Student: The target is a RelE/ParE family toxin from a type II toxin-antitoxin system of Lactobacillaceae. Its site is a mostly helical face, with hydrophobic side chains flanked by charged ones.

The target sequence: MKNSVHFMQTPEFVKFLNSLNDADASELIKKIEQIQSIGMPTAISKAWVKKIDRNLYEIRSRLGSNIQRALYFQVLNEKYLILCGFTKKTQKTPRHEINKAKRIRARYLKGNS

The starting minibinder, 88 residues long: SEEERELFEAFAAKVLRMLRYKARSEIEKLPGGSGAVKREIRRLVREYLAKVREIARRARESGRYDPGLLLAALREFLRRVREAIEAQ

Backbone model:
């Protein structure tokens, strides 16, 4: 079976991409495309993604010293929604970014129930 | 909504800049003797600049502002540039 991973995104994630310089935004978008191409099992194996909480994951991107993260969840089957993104300033994913992602996910699930 | 339009237009402008930036960056990395690949990358950037402008035009005509279409075009461009380089 051919890999059919598909990422959707929220306006919050697009706003984050707009806030990045073009090089950092390009690298994060490239990582998303790469994950779609190789599939989730391989992306997990390469540590390109990581589980943060129940049905909450992060995409990992780096260009030099600039570290970007995007939080996403599985909507259905191989369909995923990117909820928000942030520039990593500490070793841990900030609690407020996790809470933001959960609020956006709840909004999406309520609107699609 | 006006907020959706504003976000879309800002992202469209950013994607147009990123297309040019990425093309220039990849061409600069290529060794001497890579003329065919450089020409293909220049062709791809022209193609995708036109595609993004068309997406924006259609959004303005319809009033439906979907930045996902802009992002998809950029991802496709990045994939095709990678493929052109790897075929070299």
């Amino acid at each position: 079976m051919k890999n059919s991973v598909h990422f959707m995104q929220t306006p919050e994630f697009v706003k984050f991409l707009n806030s990045l310089n073009d090089a950092d935004a390009s690298e994060l978008i490239k990582k998303i495309e790469q994950i779609q191409s190789i599939g989730m099992p391989t992306a997990i194996s390469k540590a390109w993604v990581k589980k943060i909480d129940r049905n909450l994951y992060e995409i990992r991107s780096r260009l030099g010293s600039n570290i970007q993260r995007a939080l996403y969840f599985q909507v259905l089957n191989e369909k995923y929604l990117i909820l928000c993104g942030f520039t990593k300033k500490t070793q841990k994913t900030p609690r407020h970014e996790i809470n933001k992602a959960k609020r956006i996910r709840a909004r999406y699930l309520k609107g699609n129930s | 909504s006006e907020e959706e339009r504003e976000l879309f237009e800002a992202f469209a402008a950013k994607v147009l800049r990123m297309l040019r930036y990425k093309a220039r960056s990849e061409i600069e990395k290529l060794p001497g003797g890579s003329g065919a690949v450089k020409r293909e990358i220049r062709r791809l950037v022209r193609e995708y600049l036109a595609k993004v402008r068309e997406i924006a035009r259609r959004a303005r005509e319809s009033g439906r502002y979907d930045p996902g279409l802009l992002l998809a075009a950029l991802r496709e461009f990045l994939r095709r540039v990678r493929e052109a380089i790897e075929a070299q």

How do they meet?

Tutor: Binder helices 1 and 3 cover target V14, L17, A25 and I29, with salt bridges to target D22 and E33. All structures and binding outcomes here are computed predictions, with no experiment behind them.

Student: The start is our running best. What about L71E with L74F? Both leucines touch target I29, and L71 also meets target Q9.

Tutor: This mutant is far less likely to bind, by the model. It has no reliable pose; a charge beside hydrophobic target I29, or crowding by the ring, could be responsible.

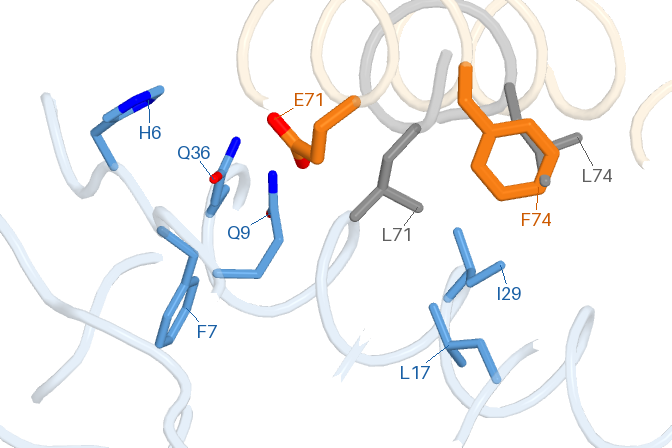
L71E and L74F on the earlier pose near target Q9 and I29, with old side chains gray, new ones orange and target residues blue. These views use one predicted model apiece and draw its polar contacts as dashes; only those that persist from model to model count as bonds in the text.

Student: And F11Y with R17Y? F11 rests against target V14, L17 and N18, while R17 pairs with target D22.

Tutor: These swaps are predicted to impair binding severely. No dependable pose emerges, so the cost of burying a hydroxyl at binder position 11 is only a possible cause.

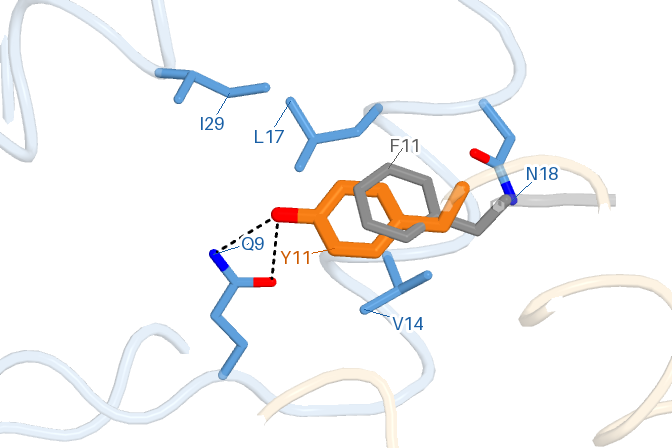
F11Y near target V14, L17 and N18.

Student: R17K and R82K replace the arginines that bridge to target D22 and E33, respectively. What happens?

Tutor: Predicted binding is about the same. K17 only grazes target D22 and K82 target S37, suggesting that neither salt bridge is essential.

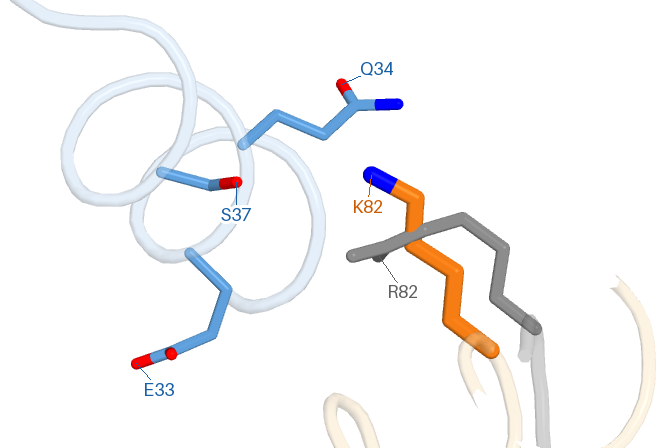
R82K near target E33 and S37.

Student: What does P67T do, where the proline contacts target V14?

Tutor: It is predicted to improve binding and becomes the running best. Threonine keeps that contact, and binder R82 gains a hydrogen bond to target S37. Replacing a rigid proline may let helix 3 settle better.

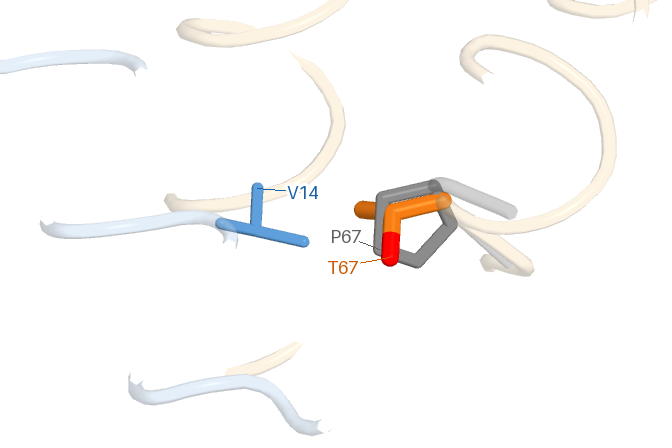
P67T beside target V14.

Student: How about L7I with R82H? L7 covers target P11, V14 and K15; R82 engages target E33 and S37.

Tutor: By the model, this mutant is less likely to bind. I7 keeps only V14 of those partners, adding a backbone hydrogen bond to target N18, and H82 makes no lasting contact. Thinner coverage at both ends of the site may explain it.

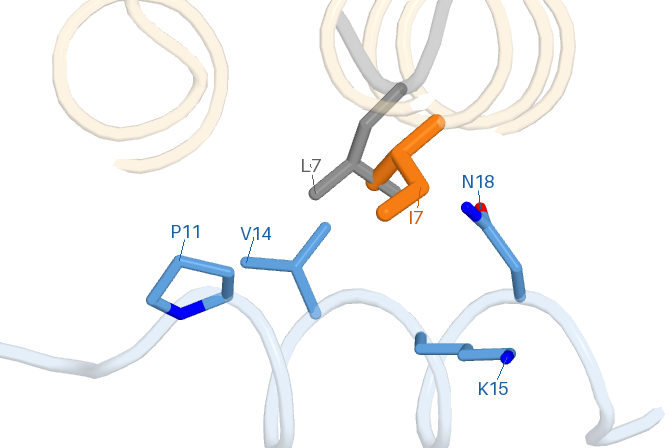
L7I near target P11, V14, K15 and N18.

Student: And K14I with R82E? K14 touches target L17 and N18 and bonds to target D22 and the L20 backbone. R82 holds target E33 and S37.

Tutor: Predicted binding hardly changes, so the running best stays. The pose shifts, I14 lies against target V14, L17 and N18, and E82 has no steady partner. Hydrophobic packing may offset the lost polar bonds.

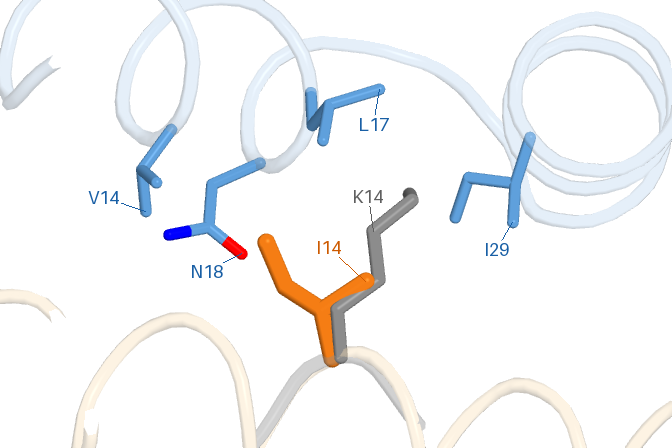
K14I near target V14, L17 and N18, with the old binder overlaid on the new pose.

Student: What of R17G with K22S? R17 now only brushes target D22, and K22 sits near target K30.

Tutor: This mutant is more likely to bind, by the model, and both swaps carry forward. G17 and S22 lightly touch target D22 and S26, respectively. Binder E26 gains a salt bridge to target K30, although binder K29 also comes near that lysine. Removing K22's repulsion plausibly helps, but neither swap is tested alone.

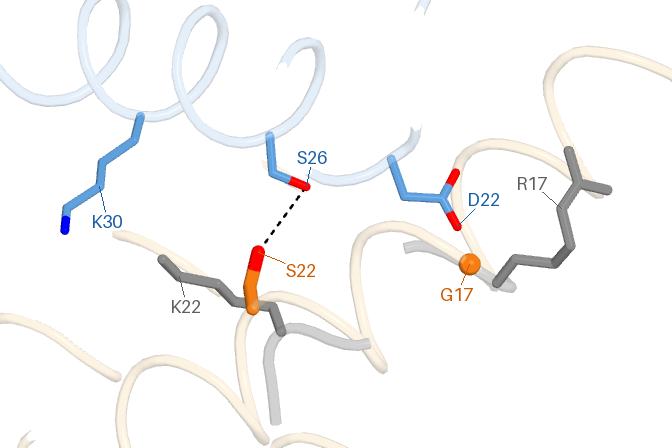
K22S and R17G near target D22, S26 and K30.

Student: And M18Y with L71N? M18 nestles against target D22, A25 and S26, and L71 against target Q9 and I29.

Tutor: The pair is predicted to impair binding greatly, leaving no trustworthy pose. Tyrosine may be too bulky, while asparagine gives up hydrophobic surface.

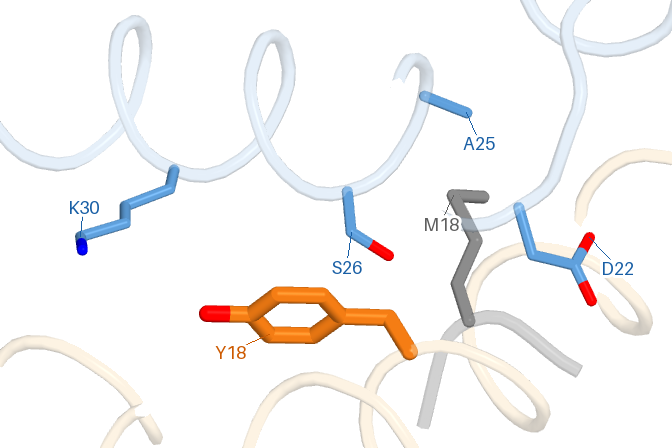
M18Y near target D22, A25 and S26.

Student: What about M18H at that same spot, with L74Y replacing a leucine on target I29?

Tutor: The model makes binding far less likely. H18 hydrogen-bonds to target D22 and Y74 to target S26, but binder K14 loses its salt bridge. The new bonds apparently do not repay fitting two polar rings here.

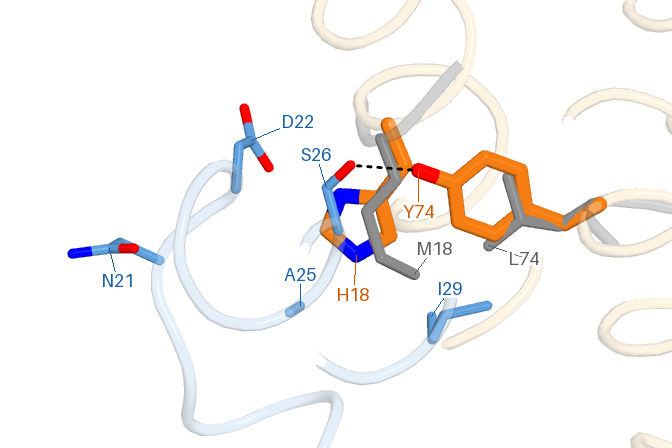
M18H and L74Y near target D22, A25, S26 and I29.

Student: How do L78E and R82H fare? L78 leans on target I29 and K30, and R82 bonds to target E33 and S37.

Tutor: They are predicted to impair binding. E78 retains only target K30, H82 has no stable contact, and binder L71 also leaves target I29. Uncovering that hydrophobic residue is a likely cost.

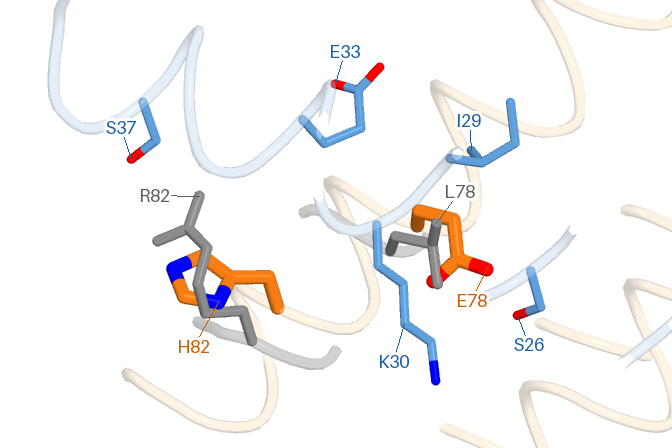
L78E and R82H near target I29, K30, E33 and S37.

Student: And M18R alone, replacing the methionine on target D22, A25 and S26?

Tutor: It is less likely to bind, by the model. R18 bridges to target D22 and bonds to the backbone of target L17 and L20, while binder K14 loses its bonds to D22 and L20. Arginine seems to take over its neighbor's partners.

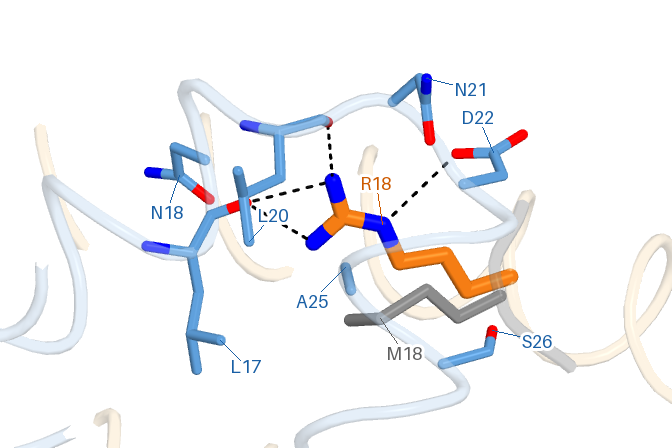
M18R near target L17, L20 and D22.

Student: What if that methionine changes by M18K, while E26Q replaces the partner of target K30?

Tutor: Binding is predicted to be sharply impaired, and the pose is uncertain. A charge in a snug spot and the removal of a salt bridge could both contribute.

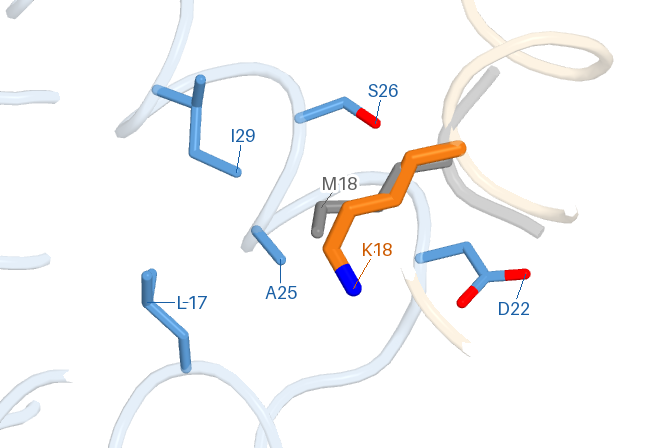
M18K near target D22, A25 and S26.

Student: And K29E with R79G? K29 is near the like-charged target K30, and R79 touches target E33.

Tutor: This mutant is about as likely to bind, by the model, and is not kept. Neither new residue holds a contact, so both positions look peripheral.

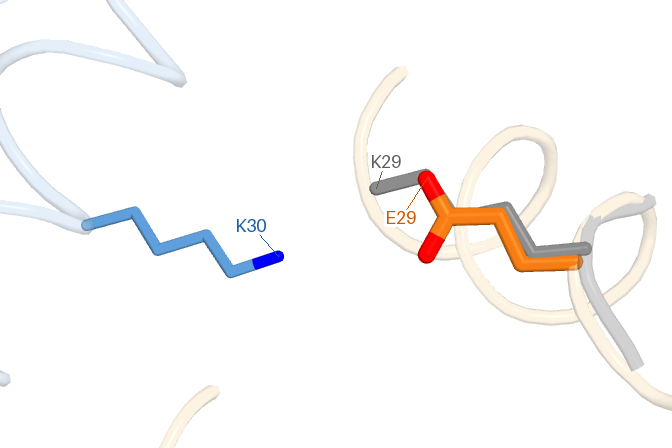
K29E near target K30.

Student: What about F11W with T67L? Both old residues touch target V14, and F11 also meets target L17 and N18.

Tutor: They are predicted to impair binding heavily. Both larger side chains keep the same partners, so the contacts do not explain it.

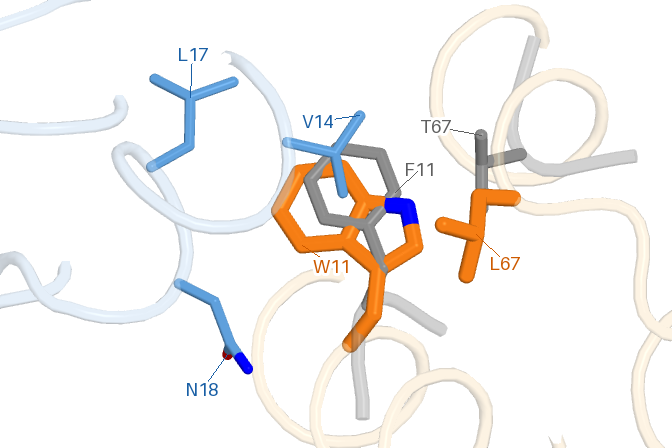
F11W and T67L near target V14, L17 and N18.

Student: F11N replaces that same ring, and R75I replaces an arginine hydrogen-bonded to target Q36 and the backbone of target F7. What follows?

Tutor: The pair is predicted to improve binding and gives the new running best. N11 touches target V14 and hydrogen-bonds to target N18. I75 lies against target E33, and binder M18 reaches target L17. Smaller side chains may seat the helices better, though the credit cannot be divided.

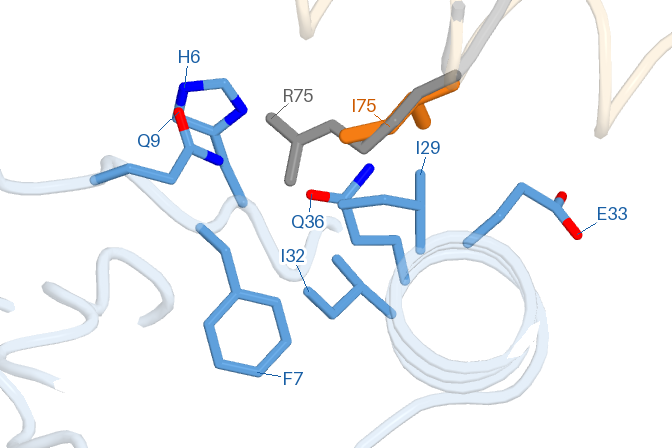
R75I near target F7, E33 and Q36.

Student: How do M18R and R82W fare? M18 touches target L17, A25 and S26, and R82 bonds to target E33 and S37.

Tutor: They are predicted to impair binding severely, with no settled pose. M18R is already unfavorable alone, and tryptophan may add to the cost.

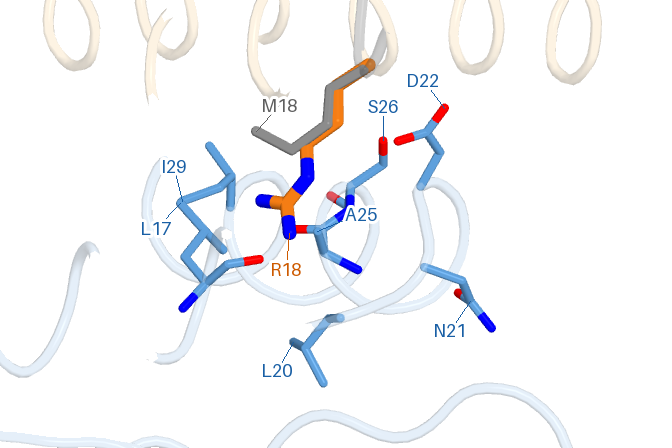
M18R on the earlier pose near target L17, A25 and S26.

Student: And N11L with K14Q? N11 contacts target V14 and N18; K14 engages target N18, L20 and D22.

Tutor: By the model, this mutant is much less likely to bind. It takes a different pose, with L11 on target Y108 and Q14 at target M8 and Q9. The old polar bonds may help hold helix 1 in place.

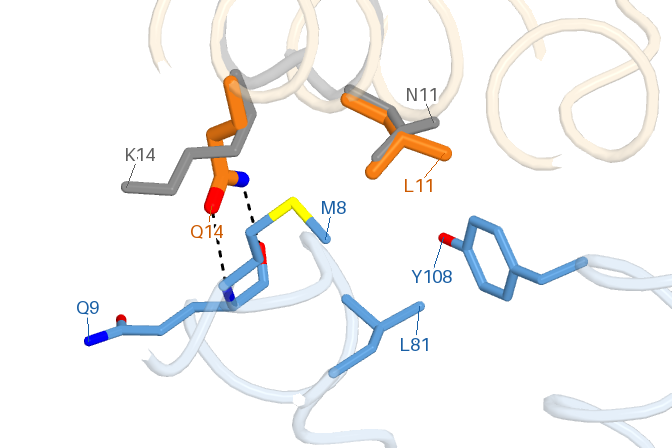
K14Q and N11L near target M8, Q9 and Y108, with the old binder overlaid on the new pose.

Student: What about M18Y alone, where methionine contacts target L17, A25 and S26?

Tutor: That single swap makes binding far less likely, by the model, with no credible pose. The spot probably suits a slim, uncharged, flexible chain better than a rigid ring.

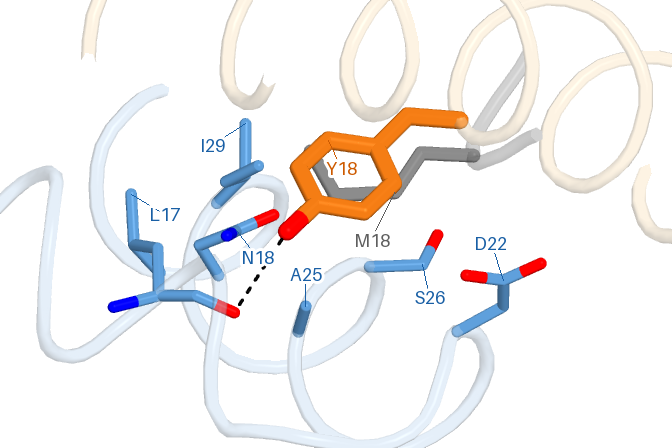
M18Y near target L17, A25 and S26.

Student: And G17Y with M18Y? G17 skims target D22, and M18 rests on target L17, A25 and S26.

Tutor: These swaps are predicted to impair binding greatly, and no firm pose appears. M18Y alone does likewise, so this says little about G17Y.

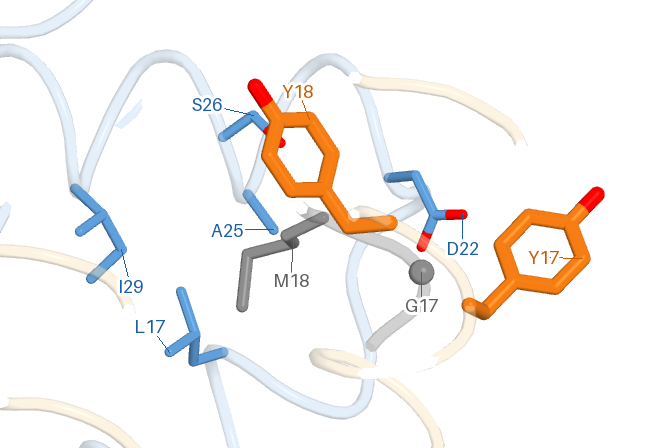
M18Y and G17Y on the earlier pose near target D22, A25 and S26.

Student: Which design is best overall?

Tutor: The one carrying F11N, R17G, K22S, P67T and R75I. By the model, it is far more likely to bind than the start, and its predicted interface is confident.

Its sequence: SEEERELFEANAAKVLGMLRYSARSEIEKLPGGSGAVKREIRRLVREYLAKVREIARRARESGRYDTGLLLAALIEFLRRVREAIEAQ

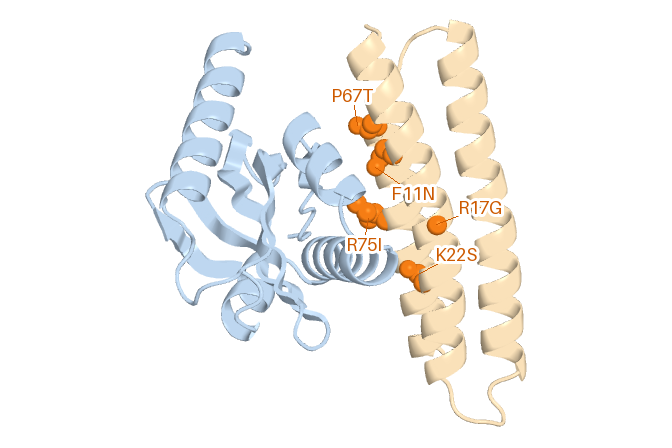
The final complex, with the target pale blue, the binder pale orange and side chains that differ from the start as orange spheres.

Student: What does this target want from a binder?

Tutor: The predictions favor methionine at binder position 18, against target L17, A25 and S26; every mutant with a ring or positive charge there does worse. They also favor binder leucines: L7 over target V14, L71 by target Q9, and L74 and L78 on target I29. Threonine beats proline at binder position 67.

Around that packing, they favor binder N11 bonding to target N18, K14 and E26 pairing with target D22 and K30, a small neutral S22, and I75 against target E33, though this evidence, like that for the leucines, comes from paired swaps. Binder positions 17, 29, 79 and 82 appear more tolerant. The predictions argue against larger rings at binder position 11, aromatics at 74, and polar or acidic replacements for the leucines at 71 and 78.